Target, an HxlR-family transcriptional regulator from Chitinophaga (possibly a single domain): MKGLMSDKAAVAEVNTGEKCSYENSQDAVRSIRDAFDAIQGRWTLPILISLAYEPKRFMQLSRDIPGISDKILSRELKQMEMNQLLCRTSSEEFSSVVEYALTQHGRSVEKLMKELKTWGDTHRKQILGR

Starting nanobody: DVQLVESGGGLVQPGGSLRLSCAYSGSIIYLVSLDWYRQAPGKERELVAGISVQGLFEADSTNYADSVKGRFTISRDSAKNTVYLQMNSLKPEDTAVYYCNAELWRGSSKENYWGQGTQVTVSS

The predicted pose of the binder on its target:
Amino acid sequence: MKGLMSDKAAVAEVNTGEKCSYENSQDAVRSIRDAFDAIQGRWTLPILISLAYEPKRFMQLSRDIPGISDKILSRELKQMEMNQLLCRTSSEEFSSVVEYALTQHGRSVEKLMKELKTWGDTHRKQILGR
Amino acid sequence: DVQLVESGGGLVQPGGSLRLSCAYSGSIIYLVSLDWYRQAPGKERELVAGISVQGLFEADSTNYADSVKGRFTISRDSAKNTVYLQMNSLKPEDTAVYYCNAELWRGSSKENYWGQGTQVTVSS
Repeated sequence: MKGLMSDKAAVAEVNTGEKCSYENSQDAVRSIRDAFDAIQGRWTLPILISLAYEPKRFMQLSRDIPGISDKILSRELKQMEMNQLLCRTSSEEFSSVVEYALTQHGRSVEKLMKELKTWGDTHRKQILGR
Repeated sequence: DVQLVESGGGLVQPGGSLRLSCAYSGSIIYLVSLDWYRQAPGKERELVAGISVQGLFEADSTNYADSVKGRFTISRDSAKNTVYLQMNSLKPEDTAVYYCNAELWRGSSKENYWGQGTQVTVSS
């Protein structure tokens, strides 16, 4: 029945642009949610920012991130390691000095963080009227 | 294993220009600096130009030896893992082997890696 095809075209012509675009957008929403799931923790970005400079021992991270408890920091580091954003490194010698370092995957988040900062600055100005 | 390979050297007349390239490869996650050094015969190796990697939300900084300021420009293309030295208004005093250097964190220590060098000769 050709009338059904005409009805779909008329609906698309009138109001359906947003709904038609959302089928391709569903894959994008999933991908964006996956990204948020990896970095949305309260402490994840502060830890990434601290480690962007150099590898650090646990106590260096604790000092760099005001307000985080050692218990929470330990938990967040384990979660970030499971998400492959960072890894533990150790010296080759008998020293058991453990440092945390970004992986290449963790390093790759930097472009996202820069874009988020830019957008966030613009958003705050928009909301505050300045 | 980190490797650096320089290219772009050659013979050029005074006042001419050359562009050196340094391709770097290997596991480079914690880059501290990318630098060009040079060594003329009988002289010590000297810094020519450098890029120091700053914090995540800070632009990289550049520095130059006084003898090359205004004539040389250092830049990098992170997508190509390449650092460049654009050398303009070349003088015979610029004749040297030019070396690329990368400083990076390797575990808990900073380590330096050097290329093999490329010859630049400025003469009539």

The site spans the target's helical residues L45 to L51 and Q104 to K117, the A52 to P55 loop, and strands and loops from T89 to T103. At the start, the nanobody's I29 and Y30 (CDR1) lie around target T103 and the P55 loop, its L56 and F57 (CDR2) meet the helices, and its W105 (CDR3) rests against target E54 and P55. Numbering is sequential along each chain, not an antibody scheme.

Every structure and binding outcome here is computed, not measured. Each design mutates the parent, the best nanobody so far, and replaces it only by improving on it.

## Design 1

Would ordering I29V with G55L give me a better binder than I have now?

Prediction: No, a worse one. In the parent, I29 touches target T103 and G55 grazes target Y53. The variant cannot be placed reliably, so its contacts are unknown, though leucine may need more room than glycine leaves.

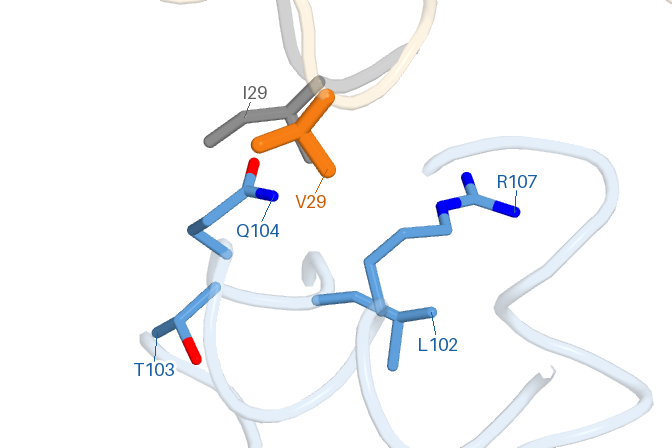
I29V near target T103 and R107, with the old side chain gray, the new one orange and target residues blue. Here and below, any dashes link polar atoms that lie close in one sampled model; only those that persist from model to model count as bonds in the text.

## Design 2

Is it correct to say that F57V with G107S outperforms the parent?

Prediction: No, it falls far short. The F57 ring lies against target I49, M113, K114 and K117, a span valine may struggle to cover. However, CDR3's G107 changes too, and without a dependable model neither mutation can be singled out.

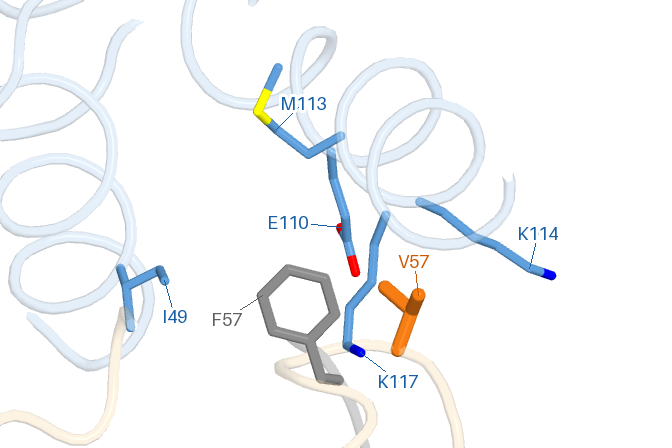
F57V near target I49, M113, K114 and K117.

## Design 3

Does G55A with L56F bind less well than the parent?

Prediction: No, it binds better and becomes the parent. L56 touches target E110 and M113; F56 also reaches L45, L48, I49 and A52, a hydrophobic patch suited to an aromatic ring, and its backbone hydrogen-bonds to E110 and K114. The nanobody's A55 settles against target Y53 and adds a backbone hydrogen bond there. Either mutation may contribute.

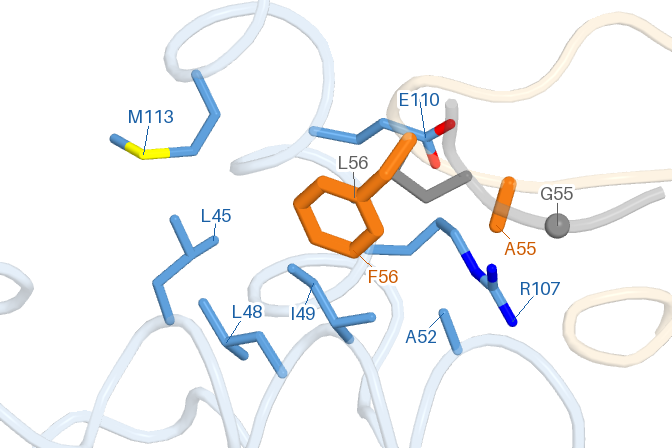
L56F and G55A near target L45, L48, I49, A52 and M113.

## Design 4

Verdict on A55N with E58I?

Prediction: Detrimental. N55 trades alanine's hold on target Y53 for hydrogen bonds to target R107 and the A52 backbone, while the nanobody's Y30 loses touch with A52. Position 58 only brushes Y53 either way. The new bonds may not repay the disturbed fit.

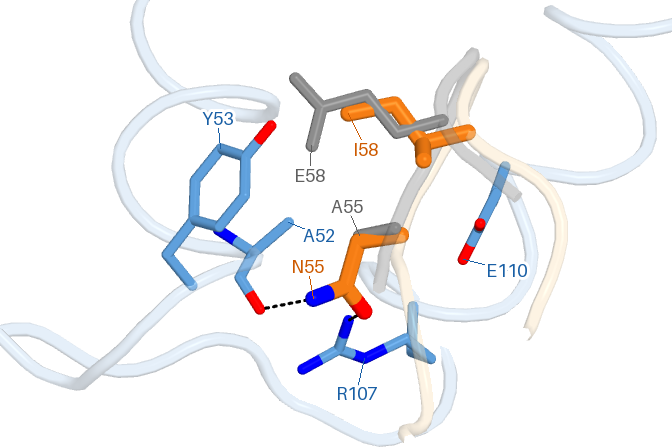
A55N and E58I near target A52, Y53 and R107.

## Design 5

Give me a call on I29V with W105Y: keep, cut, or indifferent?

Prediction: Keep; binding improves, and this is the new parent. V29 retains isoleucine's contacts and adds target L102. Y105 stays against target E54 and P55, exchanging a hydrogen bond to the Y53 backbone for one to E54, a natural partner for a hydroxyl. The nanobody's Q54 also gains a hydrogen bond to target Y53. Valine's success here points suspicion at G55L in design 1.

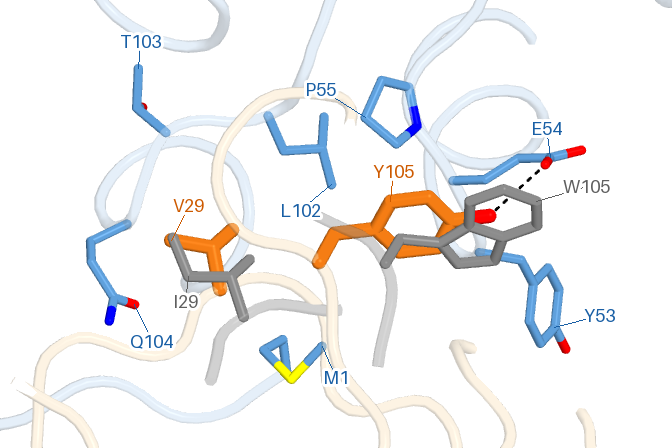
I29V and W105Y near target E54, P55, L102 and T103.

## Design 6

Would ordering V29I, Y105W and E111Y get me a better binder?

Prediction: No, a worse one. I29 loses target L102 and T103, and W105 lacks tyrosine's hydrogen bond to target E54. Position 111 stays clear of the target, so undoing the previous pair is the likelier cause.

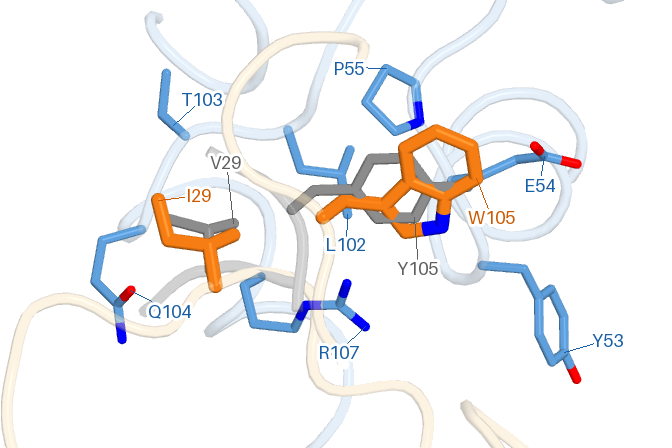
V29I and Y105W near target E54, P55, L102 and T103.

## Design 7

Is it correct that A55L with G107S outperforms the parent?

Prediction: No, it underperforms badly, with no trustworthy placement. The parent's A55 sits against target Y53, and its G107 skims target P55, T89 and S90. Both mutations have appeared in earlier losses, and either could crowd a close approach.

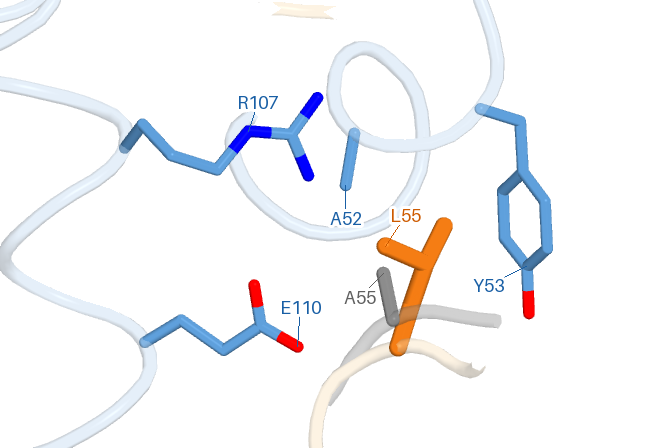
A55L near target A52, Y53, R107 and E110.

## Design 8

Does V29I with S108N bind less well than the parent?

Prediction: Yes, less well. S108 touches target S90 and S91 and hydrogen-bonds to E99, whereas N108 merely touches E99. I29 gives up target Q104, and the nanobody's Q54 loses its bond to Y53. The short hydroxyl may fit better, though neither mutation is isolated.

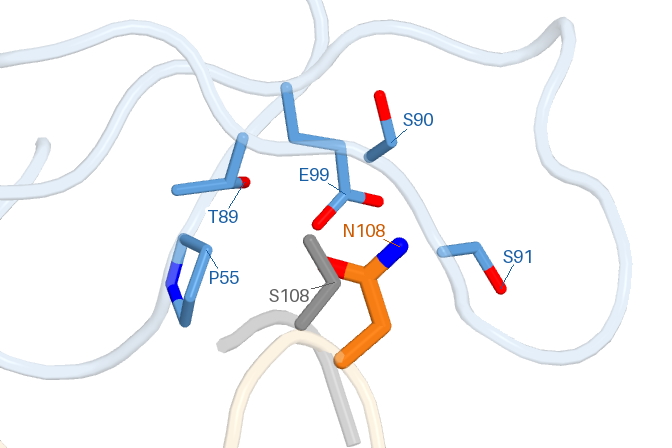
S108N near target S90, S91 and E99.

## Design 9

Verdict on F56G, S108R and S109L?

Prediction: Strongly detrimental, and the complex cannot be modelled with confidence. Glycine removes the ring covering the target's hydrophobic patch, and arginine replaces the small hydroxyl bonded to target E99. S109 has little contact to lose, making the other two likelier causes.

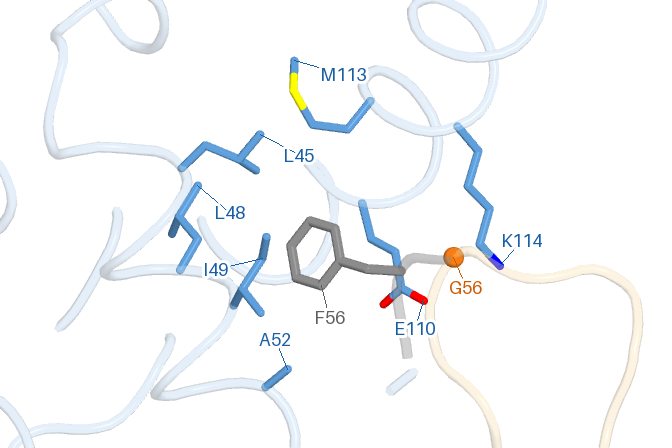
F56G, laid onto the parent's pose, near target L45, L48, I49 and M113.

## Design 10

Keep, cut, or indifferent on V29A, Y30R and Y105K?

Prediction: Cut; binding worsens sharply, and no reliable pose emerges. The parent's Y30 hydrogen-bonds to the backbone of target L51 and L102 and nestles along A52 to P55. Losing that ring could be costly, but the mutations also trim V29 beside target T103 and remove the Y105 ring from target P55.

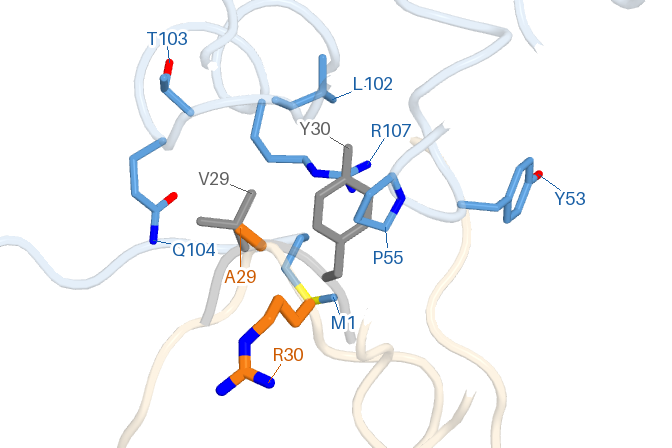
Y30R and V29A, laid onto the parent's pose, near target Y53, P55, L102 and T103.

## Design 11

Would ordering L31I, F56Y and S108D improve on what I have?

Prediction: No, it gives a worse binder. Y56 keeps phenylalanine's contacts but brings a hydroxyl to a largely hydrophobic patch. D108 hydrogen-bonds to target S91, yet puts a negative charge beside target E99, where serine made a bond. Either could cost binding; position 31 makes no lasting contact.

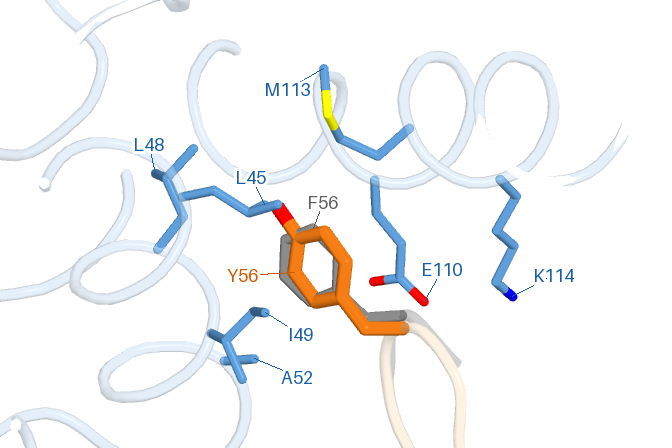
F56Y near target L45, L48, I49 and M113.

## Design 12

Is it correct that Q54F, A55V and F56P together beat the parent?

Prediction: No, they do far worse, leaving the pose uncertain. In the parent, Q54 and A55 both hydrogen-bond to target Y53. Phenylalanine cannot make glutamine's side-chain bonds, valine adds bulk, and proline removes both the F56 ring and a backbone NH. Their separate effects are unknown.

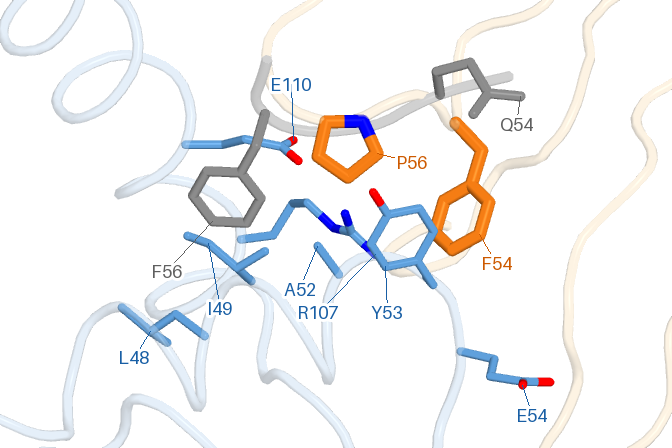
F56P and Q54F near target I49, A52, Y53 and E110.

## Design 13

Does Y30R with L31Q bind less well than the parent?

Prediction: Yes, much less well, with no dependable pose. L31 has no stable target contact, so Y30R is the main suspect. Flexible, charged arginine probably cannot reproduce tyrosine's fit between target P55 and A101.

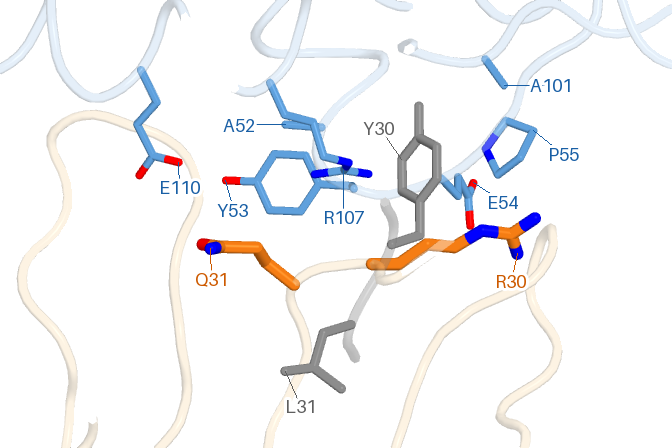
Y30R and L31Q near target A52, Y53, P55 and A101.

## Design 14

Verdict on G26D, S27T and Y30H?

Prediction: Strongly detrimental, and the placement is unresolved. The parent's G26 and S27 have little or no target contact. Histidine keeps a ring at position 30 but may be too short for tyrosine's bonds to the backbone of target L51 and L102.

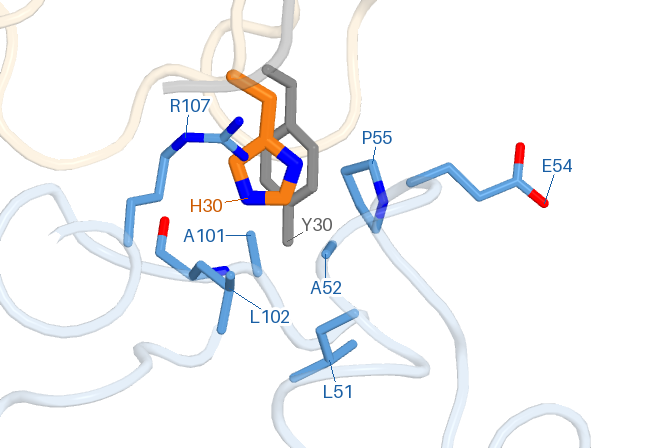
Y30H near target L51, P55, A101 and L102.

## Design 15

What is the call on F57V with G107F: keep, cut, or indifferent?

Prediction: Cut; binding worsens greatly. V57 keeps target K117 but exchanges M113 for K114, while F107 only skims target S90 to E92. The nanobody's Q54 and A55 both lose their bonds to target Y53, suggesting a shifted CDR2. As in design 2, the two positions change together and cannot be judged separately.

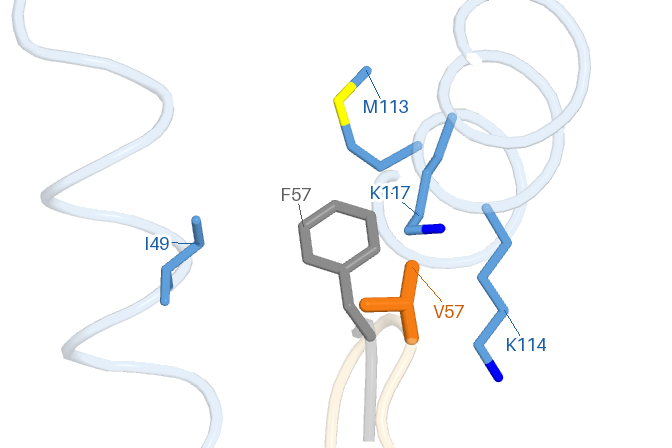
F57V near target I49, M113, K114 and K117.

## Design 16

Would ordering F57W, S109E and E111R give me a better binder?

Prediction: Yes, a better one, and it becomes the parent. The larger W57 ring keeps target K117 and reaches I49 in place of M113, while the nanobody's F56 regains its backbone bond to K114. E109 rests against target S91, though near the like charge of E92, and R111 makes no lasting contact. Tryptophan is a plausible source of the gain, but it is not tested alone.

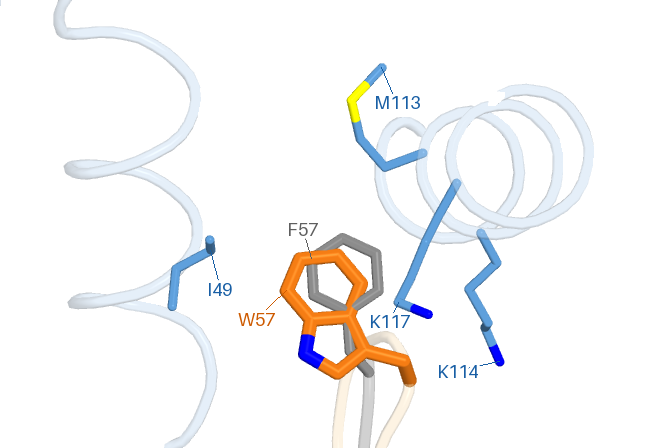
F57W near target I49, M113, K114 and K117.

## Design 17

Is it correct that V32L with F56L outperforms the parent?

Prediction: No, it is about on par, so the parent stays. L56 loses target L45, L48 and M113 but adds Y53 and keeps I49, A52 and the backbone bonds to E110 and K114. Position 32 stays off the target. A smaller hydrophobic side chain apparently suffices in this setting.

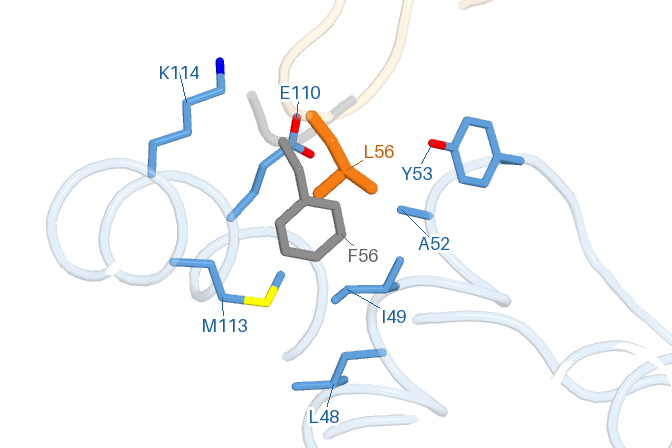
F56L near target L48, I49, A52, Y53 and M113.

## Design 18

Does F56L with E58G and E103G bind less well than the parent?

Prediction: Yes, far less well. L56 makes the same contacts as in design 17, E58 only grazes target Y53 in the parent, and E103 has no stable contact. The contacts do not explain the drop, though two new glycines might loosen the nanobody's loops.

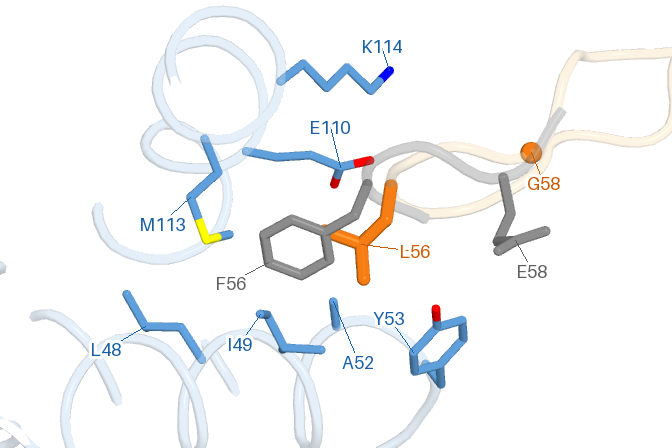
F56L and E58G near target I49, A52, Y53 and E110.

## The best design

Design 16 is best overall, carrying I29V, G55A, L56F, F57W, W105Y, S109E and E111R. It is predicted to bind far better than the start, with moderate confidence in the modelled interface.

Final nanobody: DVQLVESGGGLVQPGGSLRLSCAYSGSIVYLVSLDWYRQAPGKERELVAGISVQAFWEADSTNYADSVKGRFTISRDSAKNTVYLQMNSLKPEDTAVYYCNAELYRGSEKRNYWGQGTQVTVSS

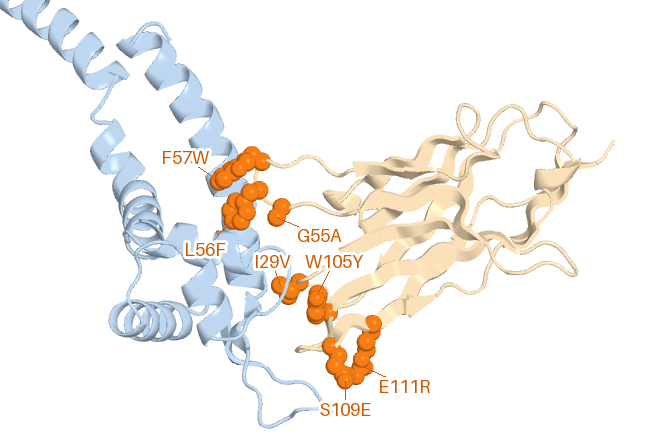
The final complex, with the target pale blue, the nanobody pale orange and side chains that differ from the start as orange spheres.

## What does this target want from a binder?

With the caution that every design changes several residues, the predictions favor tyrosine at nanobody position 30, bonded to the backbone of target L51 and L102, with valine beside it at 29. In CDR2, they favor glutamine at 54 and a small alanine at 55 against target Y53, phenylalanine or leucine at 56 by target I49 and A52, and a large aromatic at 57 between I49 and K117. In CDR3, they favor tyrosine at 105 for target E54, glycine at 107, and serine at 108 for target E99.

They weigh against replacing the nanobody's Y30, G107 or S108, going larger than alanine at 55, putting glycine, proline or tyrosine at 56, shrinking 57 to valine, and introducing glycines at 58 and 103 together.